The binder covers a surface of arsenate reductase from Pseudomonadota where a loop rich in small residues runs into a helix bearing two glutamates, with neighboring loops completing the patch.

Target sequence: MPDTVKTLLFVCTHNRCRSILCEALTNHLAGGRLRAFSAGSQPAGAVHPETLAQLEARGIATAGLKSQSWEAFADLAPDVVVTVCDSAAGEQCPLWMGATAKVHWGLPDPSKVPGPGPEQDAAFAAVIATIEGRLQHLLTREPEHLDQAGFVEALVSLTTEEY

Starting minibinder, 85 residues: GLSARERARDYLEEMGESIDESRLALLERIYAAVLRGDLEAAREVVVRAAREAYPEMSERRVERYAEFDVEIAKVQIERQRRREQ

A model of the two together, with the target as the first chain:
């Protein structure tokens, strides 16, 4: 009975770059087959200018993207919460305390590379390519037809496959 | 409370950015203007720095940097004040 679109909440600490990229790219690529939101545990209050510029350069919609508290989603029951902090680099991941299934998609933060400039552009391109590759593989698995356990498994598998 | 320089340093440490004197001095000027409520002066600090460092940057991008830097300063100052109480 799939009369609702599966929802993802992407979470990082500040919700200024990585979780914004994930939200925008998911909604752009999924064509209505998935719906993504993003939030932060300690939101910066504004989306990073280069996050917006990189999305716009790729023709991806930026209207409505904002840095916001995950508390705005206290009553939303997303199907999965995806954390995107770079725990391998020592970054602490925010702890989502709800019962919702959690998946970790660790990503480096390209906005911490000095910029604007070619080094930062390359860092954005690399992270965007990683996110796009994961999303394209997810969509080939027809996530709209998966049950909850299958959807979680599909998301987890994307962090261990080569792209 | 904390000085503008101390707040700017706290921000850079929280973001994990390297702390060099030119970056710290820029943020200090932004924070000082925001602390005294002069948001236009804060925006002017960012605009001048962006145009000096990136003279070919479009006016739209310069405006986004000014809005971003002023907003993050406002949010960080409010967060720091709550910790002080």
């Amino acid at each position: 009975m799939p009369d609702t679109v599966k929802t993802l909440l992407f979470v990082c600490t500040h919700n200024r770059c990585r979780s914004i990229l994930c939200e925008a790219l998911t909604n752009h690529l999924a064509g209505g087959r998935l719906r993504a939101f993003s939030a932060g545990s300690q939101p910066a209050g504004a989306v990073h200018p280069e996050t917006l510029a990189q999305l716009e350069a790729r023709g991806i919609a930026t209207a409505g993207l904002k840095s916001q508290s995950w508390e705005a989603f206290a009553d939303l029951a997303p199907d999965v919460v995806v954390t995107v902090c770079d725990s391998a680099a020592g970054e602490q991941c925010p702890l989502w305390m709800g019962a919702t299934a959690k998946v970790h998609w660790g990503l480096p933060d390209p906005s911490k590379v000095p910029g604007p400039g070619p080094e930062q552009d390359a860092a954005f391109a690399a992270v965007i390519a990683t996110i796009e590759g994961r999303l394209q593989h997810l969509l080939t698995r027809e996530p709209e037809h998966l049950d909850q356990a299958g959807f979680v498994e599909a998301l987890v598998s994307l962090t261990t496959e080569e792209y | 409370g904390l000085s503008a320089r101390e707040r700017a340093r706290d921000y850079l440490e929280e973001m994990g950015e390297s702390i060099d004197e030119s970056r710290l001095a820029l943020l200090e000027r932004i924070y000082a203007a925001v602390l005294r409520g002069d948001l236009e002066a804060a925006r002017e600090v960012v605009v001048r720095a962006a145009r000096e460092a990136y003279p070919e940057m479009s006016e739209r991008r310069v405006e986004r940097y000014a809005e971003f830097d002023v907003e993050i300063a406002k949010v960080q100052i409010e967060r720091q004040r709550r910790r002080e109480q």

All complexes described here are computer models, and the binding outcomes drawn from them are predictions rather than measurements.

Binder helix 4 supplies most of the starting interface. Its R60, R61 and R64 form salt bridges with target E50 and E56, while Y65, F68, E71, I72, V75 and R79 follow the target from E50 back to Q42. From binder helix 1, Y11 and M15 reach target R16 and H14, respectively. Each variant is built on, and compared with, the best design so far, called the template.

The first variant combines R61S and F68W, which seem to diminish predicted affinity greatly. In the template, binder R61 pairs with target E50, and F68 lies against target A46 through P49. The variant cannot be placed reliably, so the lost charge, the bulkier ring or both could be responsible.

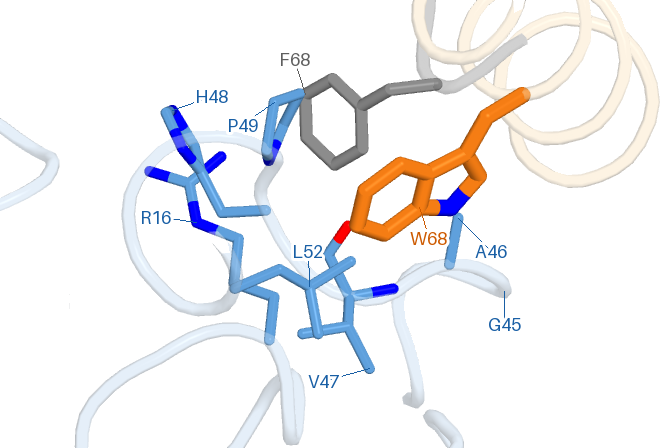
F68W, overlaid on the template's pose near target R16 and G45 through P49, with the old side chain gray, the new one orange and target residues blue. In every panel, a dashed line is a polar contact in that particular model; only those that persist from model to model count as bonds in the text.

Carrying M15Y and L27M, the design is predicted to bind more strongly than the template. Binder M15 touches target H14 and makes a backbone hydrogen bond to K112; the tyrosine instead packs against target H14, R16 and A44. Binder E14 and F68 gain contacts, although Y11 loses its hydrogen bond. Position 27, in helix 2, has no lasting target contact, so the broad ring is the likelier cause. Both mutations enter the template.

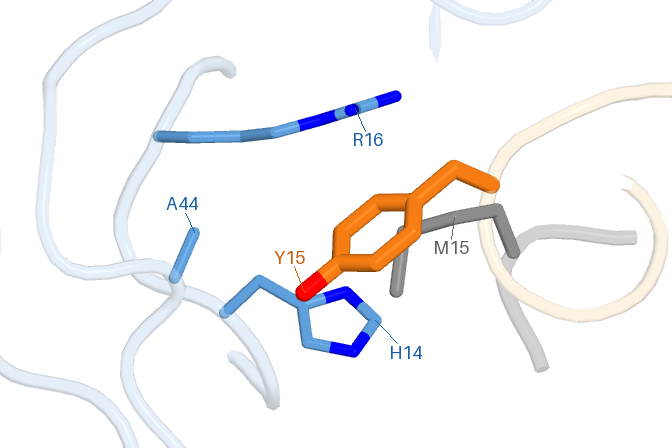
M15Y beside target H14, R16 and A44.

After R60L and E71D, modeled binding is worse than that of the template. Leucine gives up the salt bridge to target E56, and the shorter aspartate only grazes target G45 and A46, against which glutamate rests. Either loss could matter.

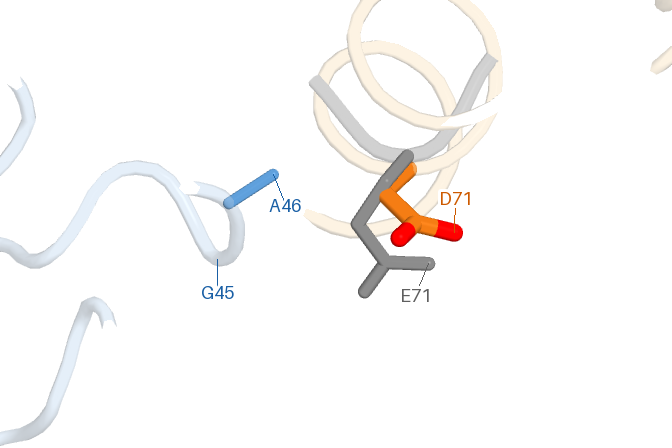
E71D next to target G45 and A46.

With the template as the baseline, A4P and F68Y raise computed affinity. Binder Y68 preserves the packing on target A46 through P49 and turns a simple contact with target R16 into a hydrogen bond. The added hydroxyl plausibly explains the gain, since position 4, in helix 1, stays out of the interface. Both mutations are carried forward.

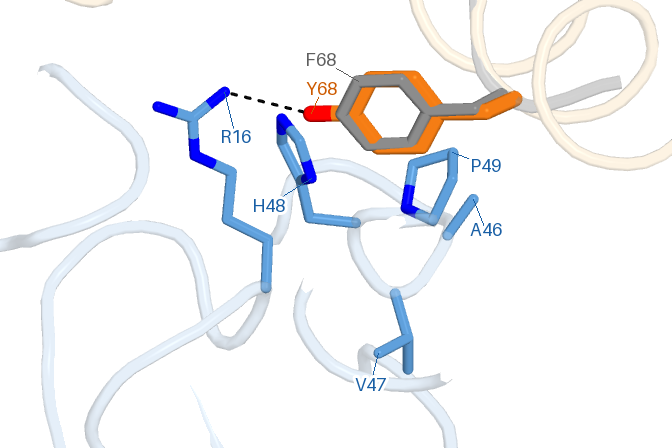
F68Y with target R16 and A46 through P49.

Together, Y15M and Y68F appear detrimental to predicted binding. Restoring these starting residues leaves position 15 touching only target H14 and removes the hydrogen bond from position 68 to target R16. This suggests that at least one of the tyrosines contributes.

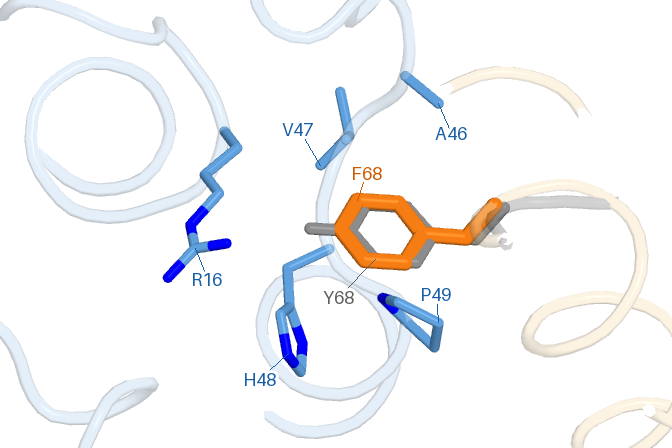
Y68F amid target R16 and A46 through P49.

E14S and R64I seem to cut modeled affinity sharply. Serine loses the hydrogen bond and packing that binder E14, in helix 1, makes with target H14. Isoleucine still lies against target P49 and L52 and adds A53, but cannot form the salt bridge to target E56. Hydrophobic contact apparently fails to repay the polar losses, though several other contacts also shift.

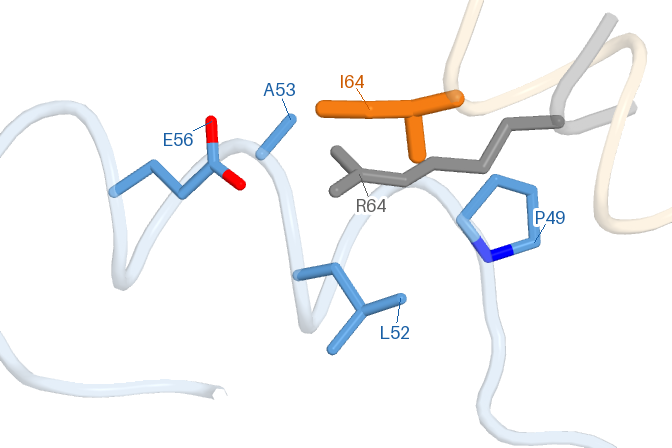
R64I facing target P49, L52, A53 and E56.

Carrying E67D, the design is expected to bind about as well as the template, which is retained. Although position 67 belongs to helix 4, neither acid engages the target consistently, so shortening the side chain presumably costs little.

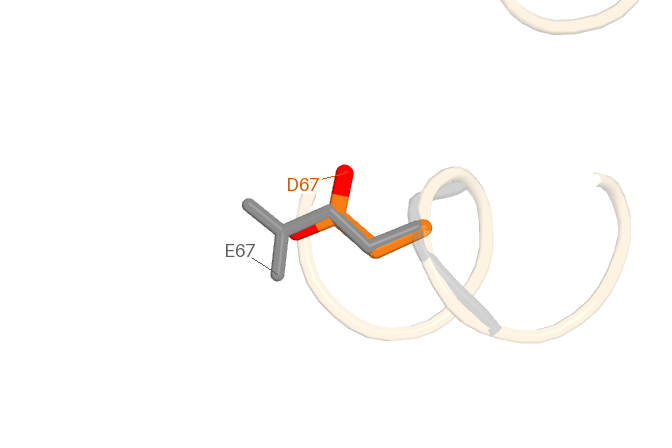
E67D, with no target residue near enough to draw.

Binding after R60E and R61Y is predicted to be far worse than that of the template. The salt bridges to target E56 and E50 disappear, and the binder settles in a different pose, with Y61 against target V152 and V156 and hydrogen-bonded to the backbone of target K102. Removing two positive charges and adding a negative one probably spoils the match to the acidic helix.

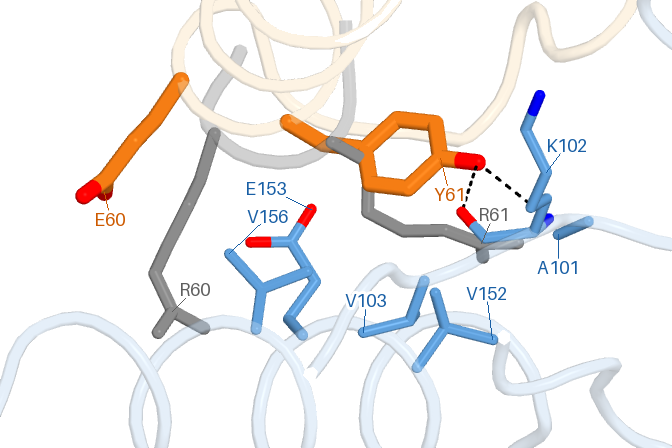
R60E and R61Y near target K102, V152 and V156, with the template overlaid on the variant's pose.

Relative to the template, Y15L and R79F lower computed affinity substantially. Leucine keeps target H14 and gains a backbone hydrogen bond to K112, but misses target R16 and A44. Phenylalanine, late in helix 4, merely brushes target Q42 and has no side-chain donor for the backbone of target P43. Binder E14 and V75 also lose contacts, so the damage may be shared across the interface.

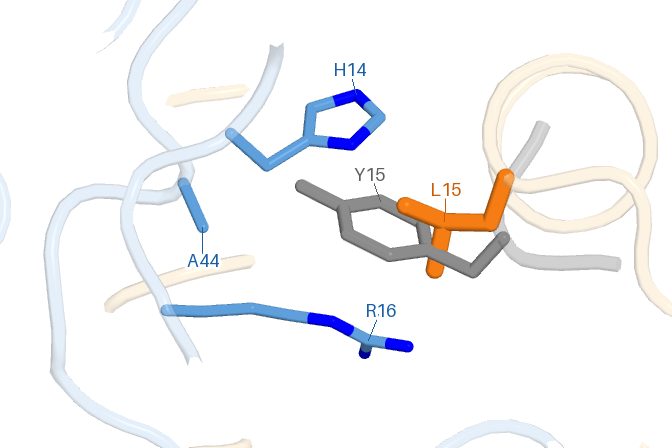
Y15L alongside target H14, R16 and A44.

Y15H alone appears harmful to modeled binding. Histidine packs against target H14 and hydrogen-bonds to it, but binder E14 loses its own hold on that residue, and the smaller ring no longer covers target R16 and A44. This single mutation shows that position 15 matters, probably because tyrosine spans both target loops.

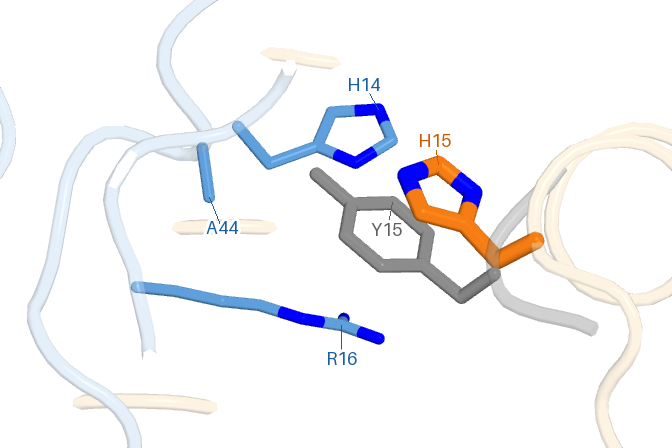
Y15H with target H14, R16 and A44.

Y68Q seems to diminish predicted affinity severely. No dependable model of the complex emerges, so the new contacts are unknown. Glutamine can form hydrogen bonds but lacks the ring that covers target A46 through P49, which suggests that a polar group alone is insufficient here.

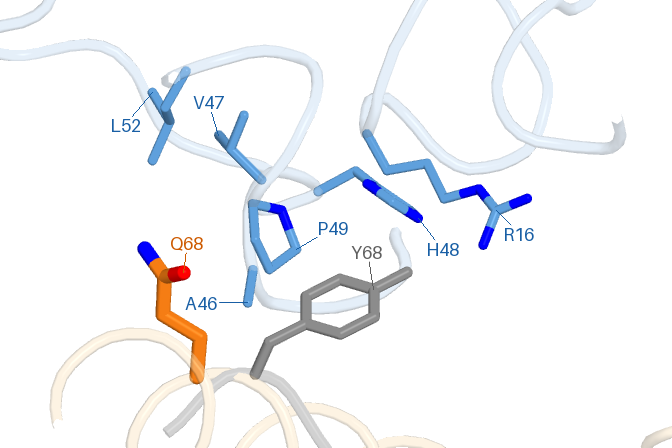
Y68Q, superimposed on the template's pose, near target R16, A46 through P49 and L52.

Carrying Y68F and V75A, the design is expected to be a weaker binder than the template. Phenylalanine touches target R16 without hydrogen-bonding to it. Alanine scarcely reaches target A44, on which valine sits, and binder Y15 also loses that contact. Both mutations trim atoms that may be useful, and their effects cannot be separated.

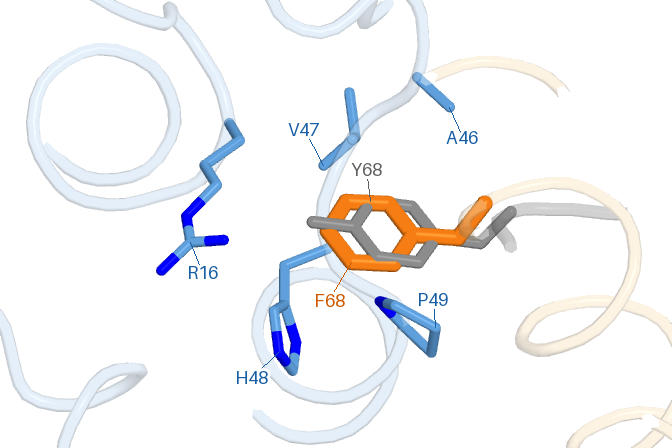
Y68F against target R16 and A46 through P49.

After Y65L and Y68F, computed binding is much poorer than that of the template. Binder Y65 ordinarily lies on target P49 and E50 and hydrogen-bonds to the latter, while Y68 bonds to target R16. The variant's placement is uncertain, but other variants with Y68F suffer less, hinting that Y65 has a role of its own.

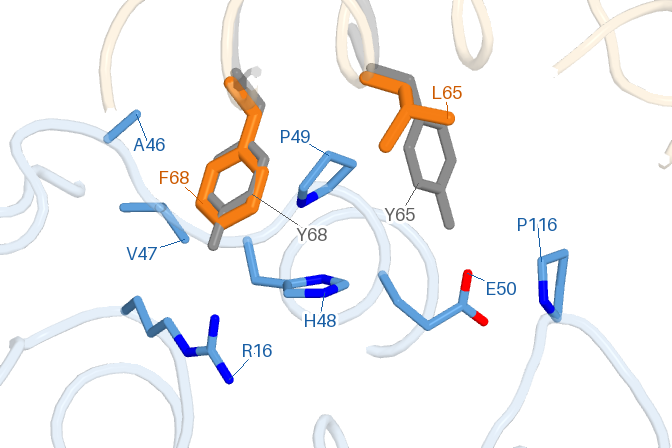
Y65L and Y68F with target R16, A46 through E50 and P116.

With the template as the baseline, I72T raises predicted affinity. Both side chains are beta-branched and touch target A44, though threonine is smaller and more polar. Elsewhere, binder Y11 regains its hydrogen bond to target R16, while binder Y54 loses one to the backbone of target G115. These contacts do not clearly explain the gain. I72T joins the template.

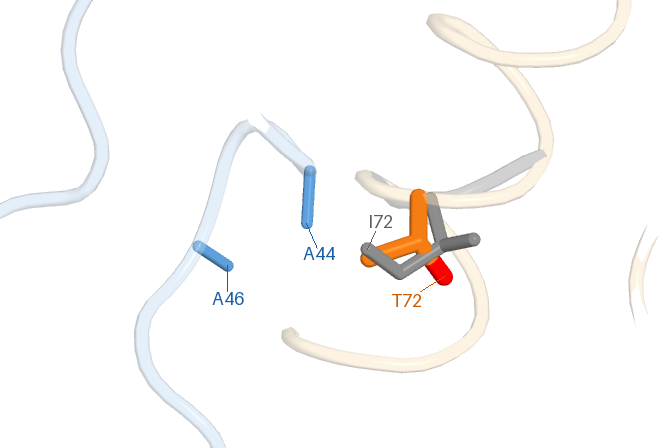
I72T beside target A44 and A46.

The pair E17Q and R61E appears highly detrimental to modeled binding. In the template, binder E17, in a loop, forms a salt bridge with target R16, as R61 does with target E50. The mutations neutralize one charge and reverse the other. Repulsion from target E50 is plausible, but there is no trustworthy pose to confirm it.

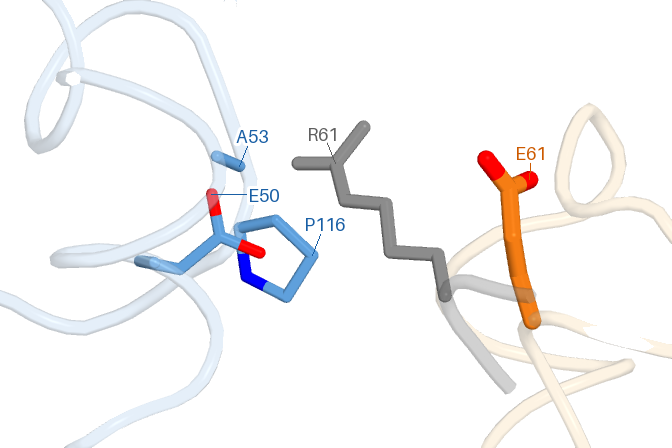
R61E, laid onto the template's pose, near target E50, A53 and P116.

G16Q and R79Y seem to leave computed affinity essentially intact. Loop position 16 only skims target K112 with either residue. Tyrosine reproduces arginine's packing on target Q42 and its hydrogen bond to the P43 backbone, suggesting that these count for more than positive charge, although contacts also rearrange around target R16. The template is unchanged.

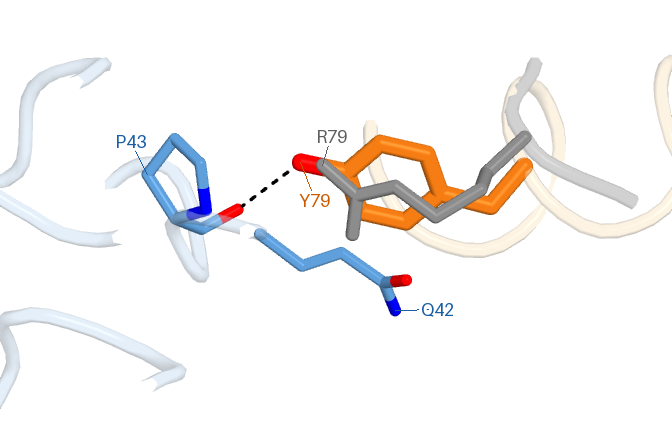
R79Y next to target Q42 and P43.

Carrying R79E, the design is predicted to bind more weakly than the template. Glutamate loses both target Q42 and P43, probably because it is shorter and cannot donate a hydrogen bond to a backbone carbonyl. Binder Y11 and E17 also release target R16, and E71 leaves target A46.

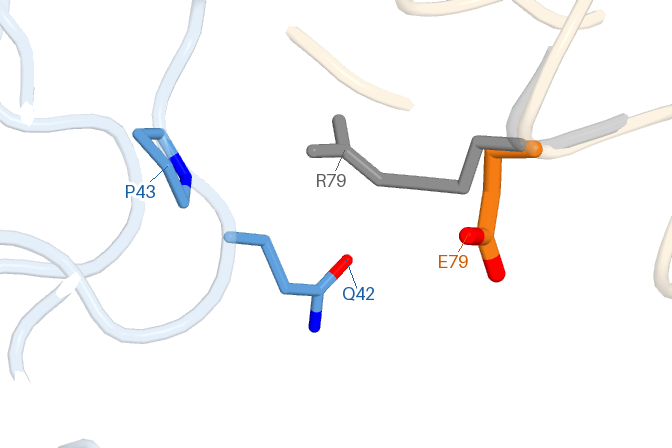
R79E with target Q42 and P43.

Binding after Y15L and Y54L is expected to be worse than that of the template. Leucine at loop position 54 maintains the contact with target P116. Binder L15 touches target H14 and R16 but not A44, while Y11 loses its hydrogen bond and E14 its packing. Reduced coverage from position 15 is a reasonable explanation, though Y54L may contribute.

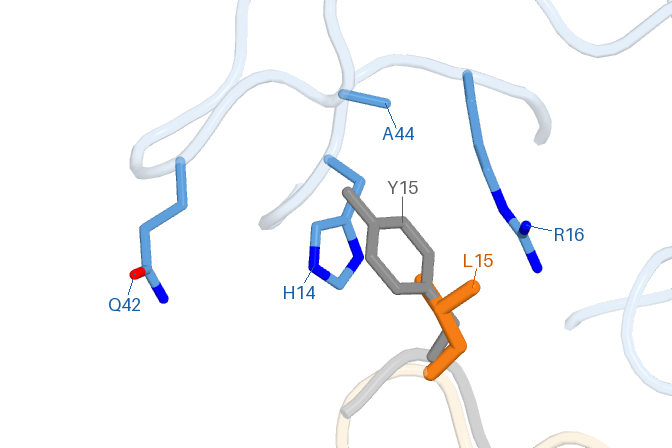
Y15L among target H14, R16, Q42 and A44.

The best design overall carries A4P, M15Y, L27M, F68Y and I72T. Its interface is modeled with confidence, and its predicted binding is far better than that of the starting design.

Final sequence: GLSPRERARDYLEEYGESIDESRLALMERIYAAVLRGDLEAAREVVVRAAREAYPEMSERRVERYAEYDVETAKVQIERQRRREQ

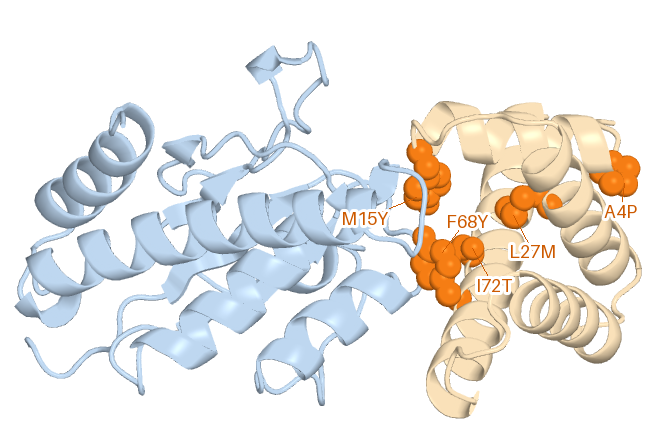
The final complex, with the target pale blue, the binder pale orange and side chains that differ from the start as orange spheres.

Against this target, the predictions favor tyrosines that cover several residues at once: binder Y15 across target H14, R16 and A44, Y68 along target A46 through P49 with a hydrogen bond to R16, and probably Y65 over target P49 and E50. They also favor complementary polar partners, with binder arginines 60, 61 and 64 facing target E50 and E56, and binder glutamates 14 and 17 facing target H14 and R16, although that evidence comes entirely from paired mutations.

Beside target A44, threonine is preferred to isoleucine at binder position 72, and valine seems worth keeping at 75. Position 79 suits a long hydrogen-bond donor, arginine or tyrosine, that can reach the target backbone. The predictions disfavor smaller replacements for Y15, loss of the ring or hydroxyl at 68, glutamate at 79, and neutral or acidic substitutes for the arginines opposite the target's acidic helix.